Biochemist: What are the two proteins, and how does the starting design sit on its target?

The target is pyridoxamine 5-phosphate oxidase from Vibrio, possibly just one domain of it: MSINLSNLSASEKNKIELDKQASFLVWKLREAKAGPDEIDQAAAKIADDEEQASFLESVAKYKRVMGVA

The starting binder is a nanobody: QVQLVESGGGLVQPGGSLRLSCAASGFTIEVRVMGWFRQDPGKEREFVAALGPIFGRTAYADSVKGRFTISRDNAKNTLYLQMNNPKPEDTAVYYCARARGALITSTAEEYNYWGQGTQVTVSS

A model of the two together, with the target as the first chain:
């Protein structure tokens, strides 16, 4: 029996895309091309509670990795 | 399972200070809107303060602005309410709560997880 990773759920695929978005937005913060309000607004557009929390966890992760205060 | 456990309540003198704590488990406090509410017997819960995710935007009820400070310690996954210069009208049961969405709100119906509360009594 094998596990087919191509069968990721829609939510799992959404979380992967949201992680990329979080990385980009934190990069914009570091470059002074966006402010924290843009992060809050992006989070507010995410309807699913678990996807929203995942996006914000990714933002927190990328803040640490990129040294953004 | 989401749990919120308040502590730090008790008797405090006018002009003193008290810090309430809310230990959160089952989720990461940094990525949620968190709030403090209070309730007198026989009355509805009253908004006190809220703290937004990540960057920590705050909102306060007018009655507590300049006296109370909401904050969090992400490493301890704990929310705080620092109560400076408390008054007898601040006497209430204080509740920690987590909102269902990412936007700060003073509306109790937007909070879907609640602690058991901790009593604060300000003597006269």
């Amino acid at each position: 029996m094998s596990i087919n990773l191509s069968n990721l759920s829609a939510s799992e695929k959404n979380k992967i895309e949201l992680d990329k978005q979080a990385s980009f937005l934190v990069w914009k913060l570091r470059e002074a091309k966006a402010g924290p309000d843009e992060i809050d607004q992006a989070a507010a557009k995410i309807a699913d509670d678990e996807e929203q929390a995942s996006f914000l966890e990714s933002v927190a992760k990328y803040k640490r990795v990129m040294g953004v205060a | 399972q989401v749990q919120l456990v308040e502590s730090g309540g008790g008797l405090v003198q006018p002009g003193g200070s008290l810090r309430l704590s809310c230990a959160a488990s089952g989720f990461t406090i940094e990525v949620r809107v968190m709030g403090w509410f209070r309730q007198d017997p026989g009355k509805e819960r009253e908004f006190v303060a809220a703290l937004g995710p990540i960057f920590g935007r705050t909102a306060y009820a007018d009655s507590v602005k300049g006296r109370f400070t909401i904050s969090r310690d992400n490493a301890k996954n704990t929310l705080y309410l620092q109560m400076n210069n408390p008054k007898p009208e601040d006497t209430a049961v204080y509740y920690c709560a987590r909102a269902r969405g990412a936007l700060i709100t003073s509306t109790a119906e937007e909070y879907n997880y609640w602690g058991q509360g901790t009593q604060v009594t300000v003597s006269s």

Structural biologist: It lies against a mostly helical surface. In CDR1, V31 touches the target's L56 and E57, and R32 forms a salt bridge with D49. CDR2 sets P53, I54 and F55 against a largely nonpolar patch that includes the target's L29, P36, I39, L56 and A60. In CDR3, A102 meets the target's A43 and Q52, and L103 meets A44. Numbering is sequential along each chain and follows no antibody scheme. All the structures, and every verdict on whether a mutation helps binding, come from computation rather than measurement.

Biochemist: The first round changes V to N at position 31, the CDR1 residue resting on the target's L56 and E57. What happens?

Structural biologist: Computed binding drops sharply, and the model cannot place the nanobody with confidence. Asparagine is close to valine in size, but its polar amide is probably a poor partner for leucine.

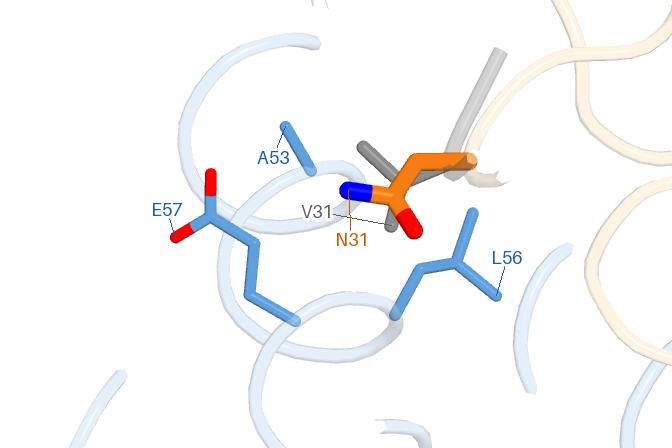
V to N at position 31 near the target's A53, L56 and E57, with the old side chain gray, the new one orange and target residues blue. Each close-up shows one of several predicted models, with close polar atoms joined by dashes; the text goes by what most predictions agree on, which may be fewer bonds.

Biochemist: In CDR3, A102 lies against the target's A43 and Q52. What about A to S at position 102?

Structural biologist: That is predicted to improve binding, and it becomes the best design so far. Serine stays against Q52 and hydrogen-bonds to it through both side chain and backbone. The small hydroxyl seems to suit the glutamine's amide, outweighing a lost contact between the binder's F55 and the target's K63.

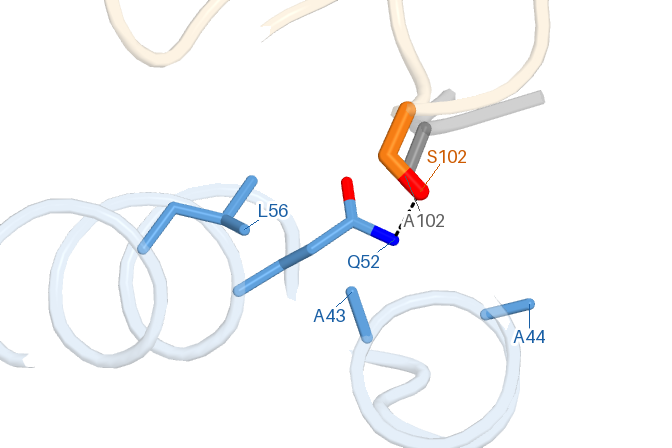
A to S at position 102, with the target's A43, A44, Q52 and L56.

Biochemist: With serine now bonded to the target's Q52, how does S to Y at position 102 fare?

Structural biologist: The design is far less likely to bind, by the model. Tyrosine lies against the target's D40 and A43, and the bonds to Q52 are gone. Its large ring presumably carries the hydroxyl too far away.

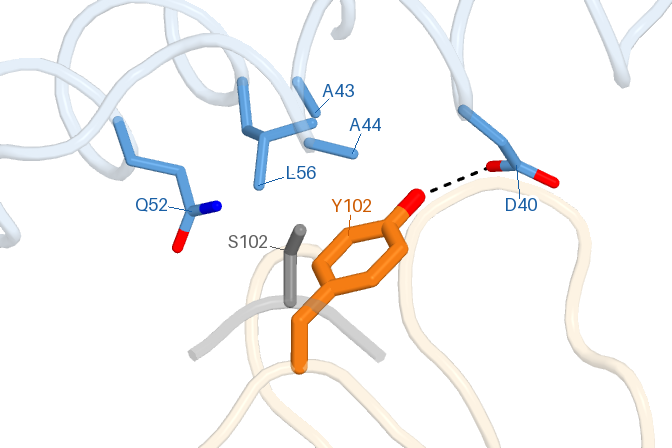
S to Y at position 102, with the target's D40, A43, Q52 and L56.

Biochemist: In the best design so far, R32 of CDR1 forms salt bridges with the target's D49 and E50. And R to K at position 32?

Structural biologist: It is predicted to impair binding severely. Lysine loses those bridges and only grazes the target's A53. Positive charge alone appears insufficient, and arginine's longer reach and broad guanidinium group may be needed to span the acids.

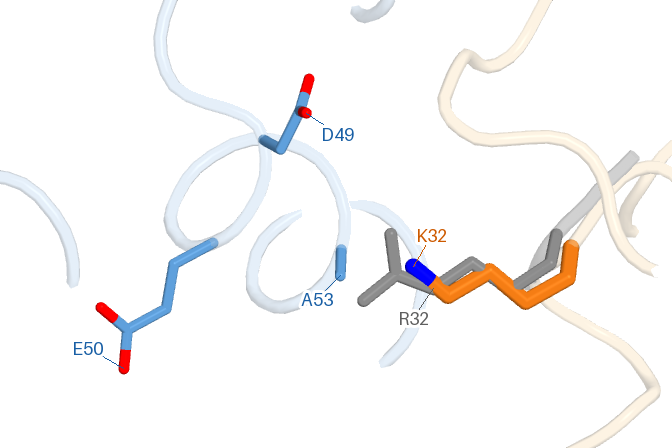
R to K at position 32, with the target's D49, E50 and A53.

Biochemist: P53 in CDR2 sits on the target's L56. What does P to L at position 53 do?

Structural biologist: Computed binding falls a long way, and no reliable arrangement of the complex emerges. Leucine is nonpolar too, so the trouble may be its bulk or the loss of proline's hold on the loop's shape.

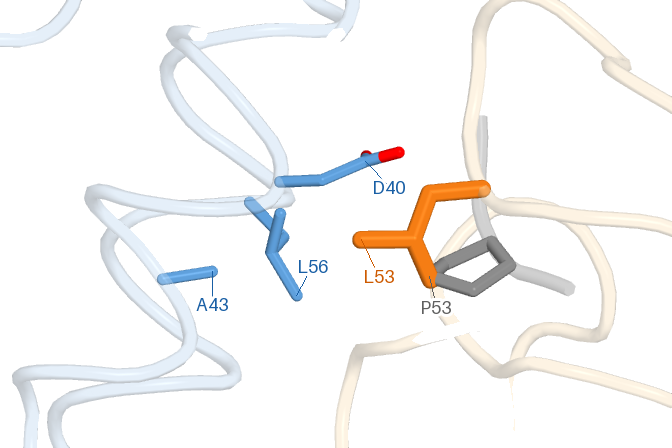
P to L at position 53, with the target's D40, A43 and L56.

Biochemist: Further along CDR2, F55 covers the target's L29, P36 and I39. How about F to M at position 55?

Structural biologist: The predicted loss of binding is large, again with no dependable placement. Flexible methionine probably cannot replace the broad, rigid face that the ring presents to this nonpolar patch.

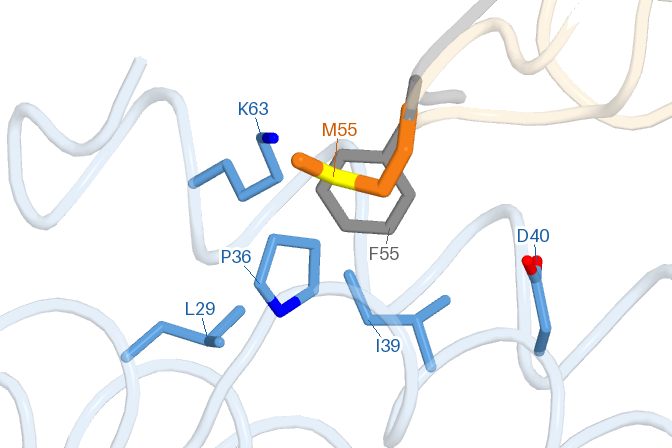
F to M at position 55, with the target's L29, P36, I39 and K63.

Biochemist: G101 in CDR3 only brushes the target's Q52. What comes of G to I at position 101?

Structural biologist: Computed binding goes down. Isoleucine makes the same faint contact, so the contacts offer little explanation. Branching close to the backbone might strain the loop without bringing anything in return.

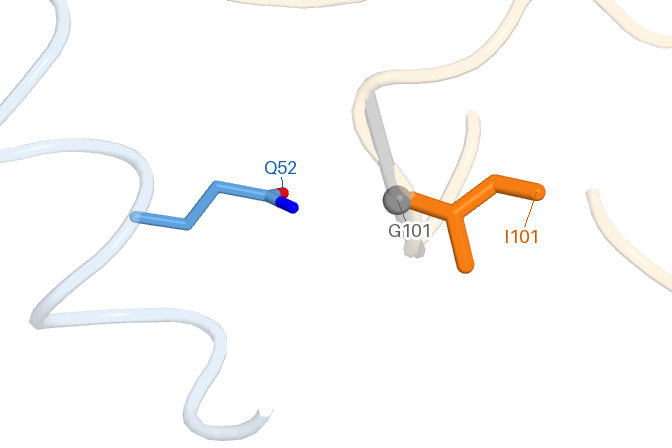
G to I at position 101, with the target's Q52.

Biochemist: I54 in CDR2 leans on the target's L56, A60 and K63. What follows from I to T at position 54?

Structural biologist: Binding becomes much less likely, by the model, and the nanobody's position is uncertain. Threonine keeps the branching but is shorter and polar, so it likely covers this greasy stretch of helix poorly.

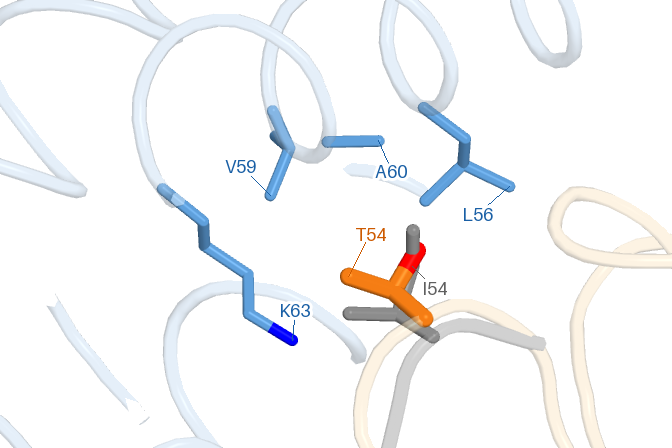
I to T at position 54, with the target's L56, V59, A60 and K63.

Biochemist: Back at the CDR3 serine that hydrogen-bonds to the target's Q52, what about S to G at position 102?

Structural biologist: That is predicted to impair binding greatly. The backbone bond survives, but the side-chain bond and packing disappear. At the target's D49, the binder's R100 gains a contact while R32 loses its salt bridge. The serine side chain may both grip Q52 and steady the loop.

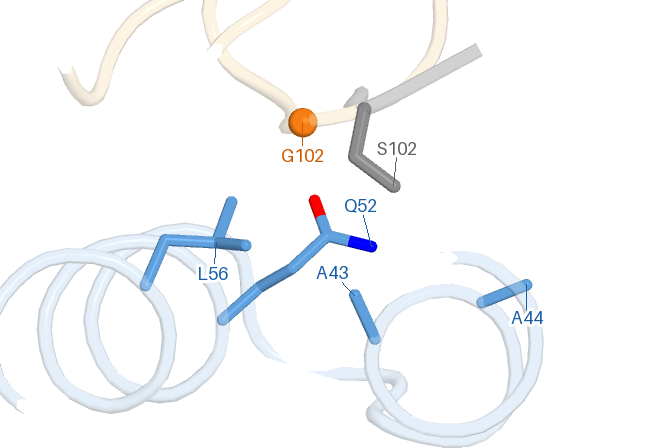
S to G at position 102, with the target's A43, A44, Q52 and L56.

Biochemist: R98 in CDR3 has a salt bridge to the target's D49 at this stage. What is the effect of R to D at position 98?

Structural biologist: Computed binding plunges, and the model finds no convincing complex. The mutation puts a negative charge near the target's acidic D49 and E50, plausibly turning attraction into repulsion.

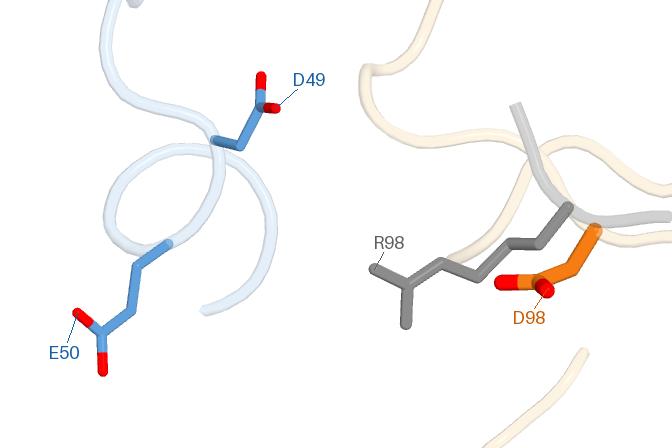
R to D at position 98, with the target's D49 and E50.

Biochemist: E30 in CDR1 makes only light contact with the target's A60 and R64. And E to G at position 30?

Structural biologist: The design is much less likely to bind, by the model, which cannot settle on a placement. Such light contacts don't explain so large an effect. Glutamate may offer a useful charge near R64, or glycine may loosen the loop.

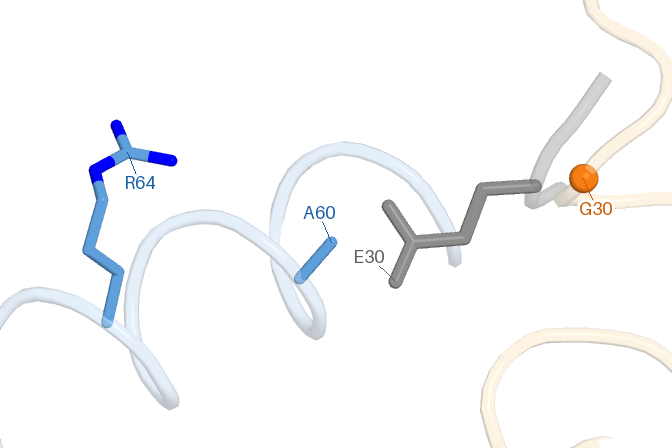
E to G at position 30, with the target's A60 and R64.

Biochemist: Returning to the CDR2 ring over the target's L29, P36 and I39, how does F to L at position 55 turn out?

Structural biologist: Computed binding goes down steeply. Leucine reaches only P36, and the binder also loses R32's bridge to D49 and I54's contact with K63. Together with the methionine result, this suggests that the patch needs the ring's size and shape as well as its nonpolar character.

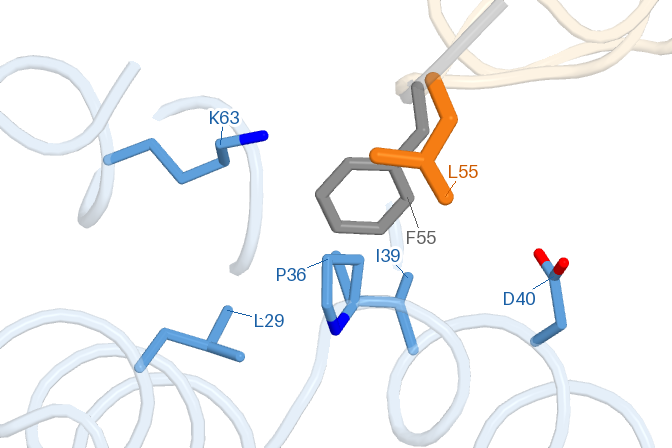
F to L at position 55, with the target's L29, P36, I39 and K63.

Biochemist: CDR3 still has its glycine, just skimming the target's Q52. What about G to A at position 101?

Structural biologist: It is predicted to impair binding. Alanine scarcely touches the target's D49 and Q52. The binder's I54 picks up V59, but R32 loses its bridge to D49. A methyl group may restrict the loop while being too short to pack usefully.

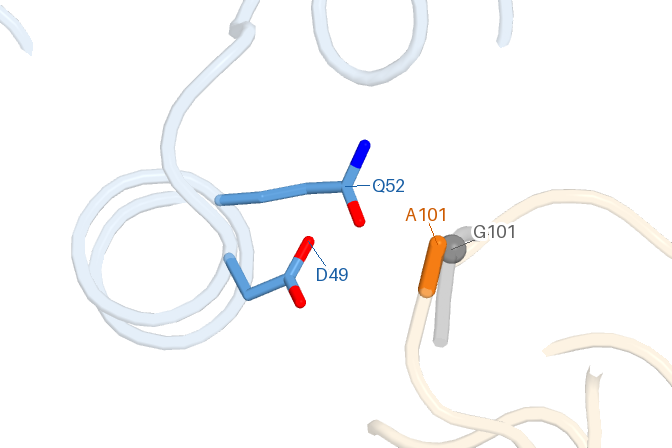
G to A at position 101, with the target's D49 and Q52.

Biochemist: And G to M at position 101, replacing that same glycine beside the target's Q52?

Structural biologist: Computed binding goes up, making this the best design so far. Methionine packs against the target's D49, as the binder's R100 now does, and I54 gains a contact with V59. A long, unbranched side chain can apparently reach a surface that alanine and isoleucine cannot pack against.

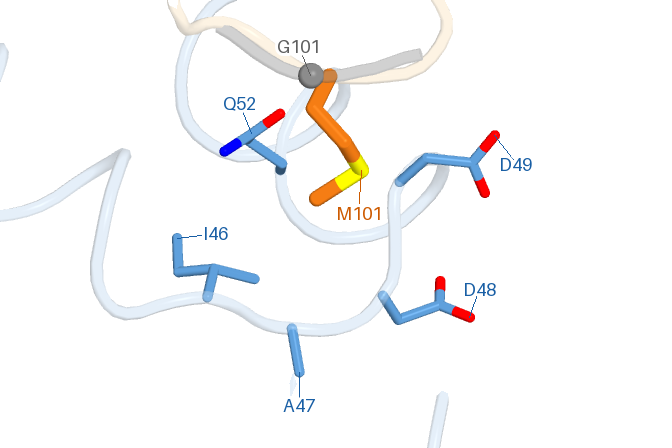
G to M at position 101, with the target's I46, A47, D49 and Q52.

Biochemist: T28 in CDR1 has a glancing contact with the target's E57. What does T to N at position 28 bring?

Structural biologist: The design is more likely to bind, by the model, so the asparagine is carried forward alongside M101 and S102. It rests against E57 and hydrogen-bonds to it. The amide reaches a little further than threonine's hydroxyl, which probably lets it donate to the carboxylate.

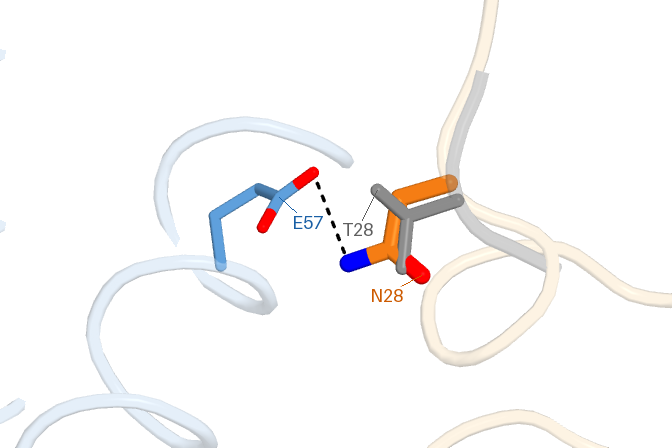
T to N at position 28, with the target's E57.

Biochemist: The CDR3 methionine lies against the target's D49. How does M to N at position 101 compare?

Structural biologist: Predicted binding falls. Asparagine only grazes D49 and Q52, and the binder loses both R32's bridge and R100's packing at D49. Although an amide could bond to an aspartate, reach seems to matter more here.

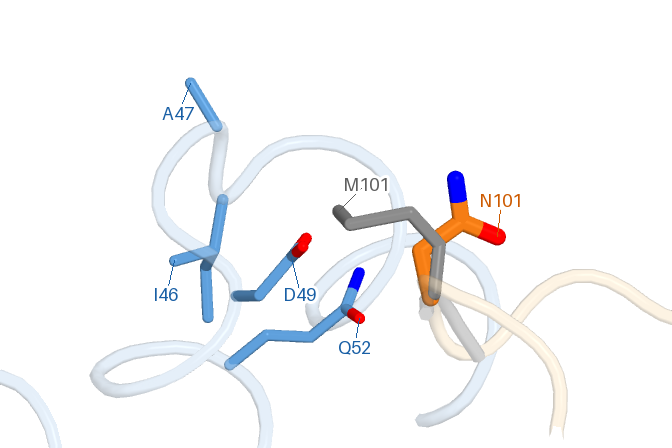
M to N at position 101, with the target's I46, A47, D49 and Q52.

Biochemist: Its CDR3 neighbor is still the serine bonded to the target's Q52. What happens with S to R at position 102?

Structural biologist: It is predicted to impair binding heavily, despite looking well connected. Arginine forms a salt bridge with the target's D49, hydrogen-bonds to Q52 and the backbone of D49, and packs against both and L56. However, serine's backbone bond to Q52 is gone, and the binder's R32 loses its bridge to D49 and R100 its packing there. The new arginine may be displacing existing partners of that acid.

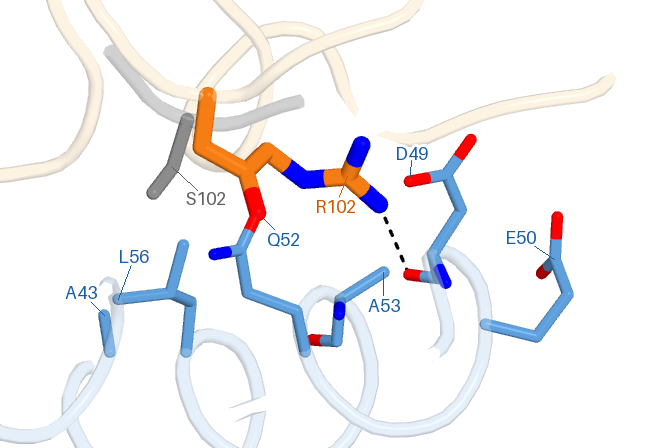
S to R at position 102, with the target's D49, E50, Q52 and L56.

Biochemist: What about E to F at position 30, where the CDR1 glutamate lightly touches the target's A60 and R64?

Structural biologist: Computed binding is far lower. The ring settles on A60, but the binder's N28 loses its hydrogen bond and packing with E57. Its bulk may shift the loop. Both glycine and phenylalanine also remove the negative charge near R64, which could be a shared cause.

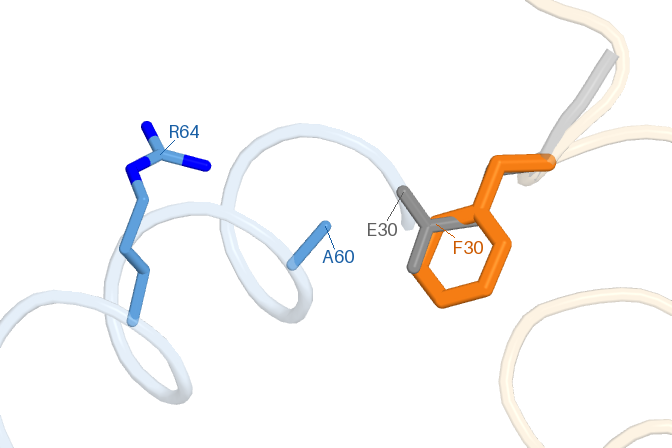
E to F at position 30, with the target's A60 and R64.

Biochemist: R57 in the binder's CDR2 forms salt bridges with the target's D37 and D40. What does R to P at position 57 do?

Structural biologist: The design is less likely to bind, by the model. Proline keeps no stable contact with the target. The binder's E30 gains a salt bridge with R64 and F55 regains K63, but these apparently don't make up for leaving the acidic pair without its arginine.

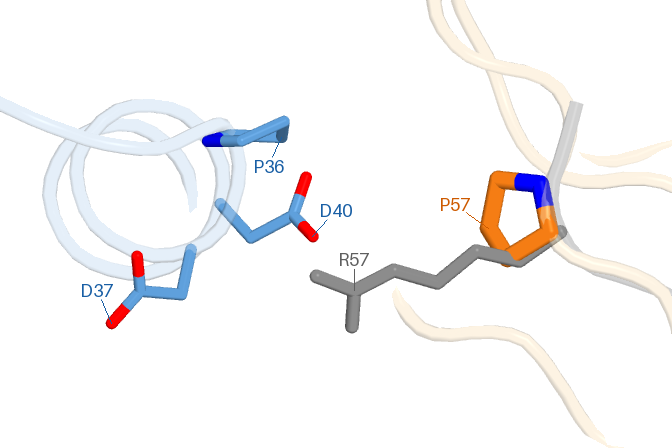
R to P at position 57, with the target's P36, D37 and D40.

Biochemist: Which design comes out best overall?

Structural biologist: The one combining A to S at position 102, G to M at position 101 and T to N at position 28. It is predicted to bind much better than the starting design, and its modelled interface is confident.

Its sequence is: QVQLVESGGGLVQPGGSLRLSCAASGFNIEVRVMGWFRQDPGKEREFVAALGPIFGRTAYADSVKGRFTISRDNAKNTLYLQMNNPKPEDTAVYYCARARMSLITSTAEEYNYWGQGTQVTVSS

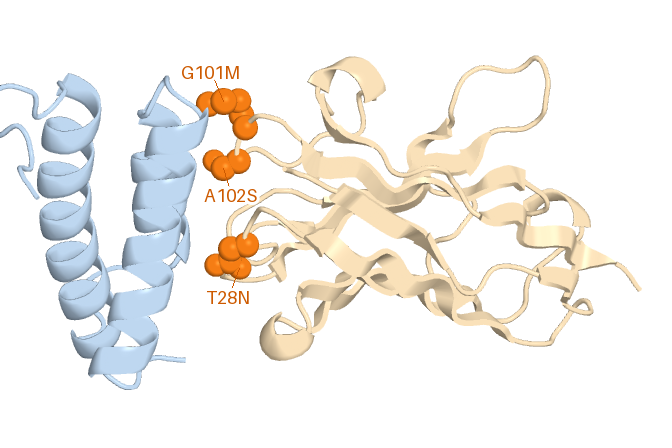
The whole final complex, with the target pale blue, the binder pale orange and the side chains that differ from the start as orange spheres.

Biochemist: So what does this target want from a binder?

Structural biologist: The predictions favor a closely fitted nonpolar center: the binder's V31, P53 and I54 around the target's L56, and the aromatic F55 over L29, P36 and I39. Beside it, they favor arginines facing the acidic patches, with R32 at the target's D49 and E50, R98 nearby, and R57 at D37 and D40.

The predicted gains come from matching side chains to nearby polar residues: a small hydroxyl at binder position 102 for the target's Q52, a long, unbranched methionine at 101 against D49, and an amide at 28 for E57. Glutamate remains the preferred choice at binder position 30, even though it hardly touches the target.

The predictions argue against polar or differently shaped residues in the nonpolar center, lysine at binder position 32, negative charge at 98, proline at 57, and either glycine or a bulky side chain at 102. They also disfavor new contacts that come at the cost of established ones, especially around the target's D49.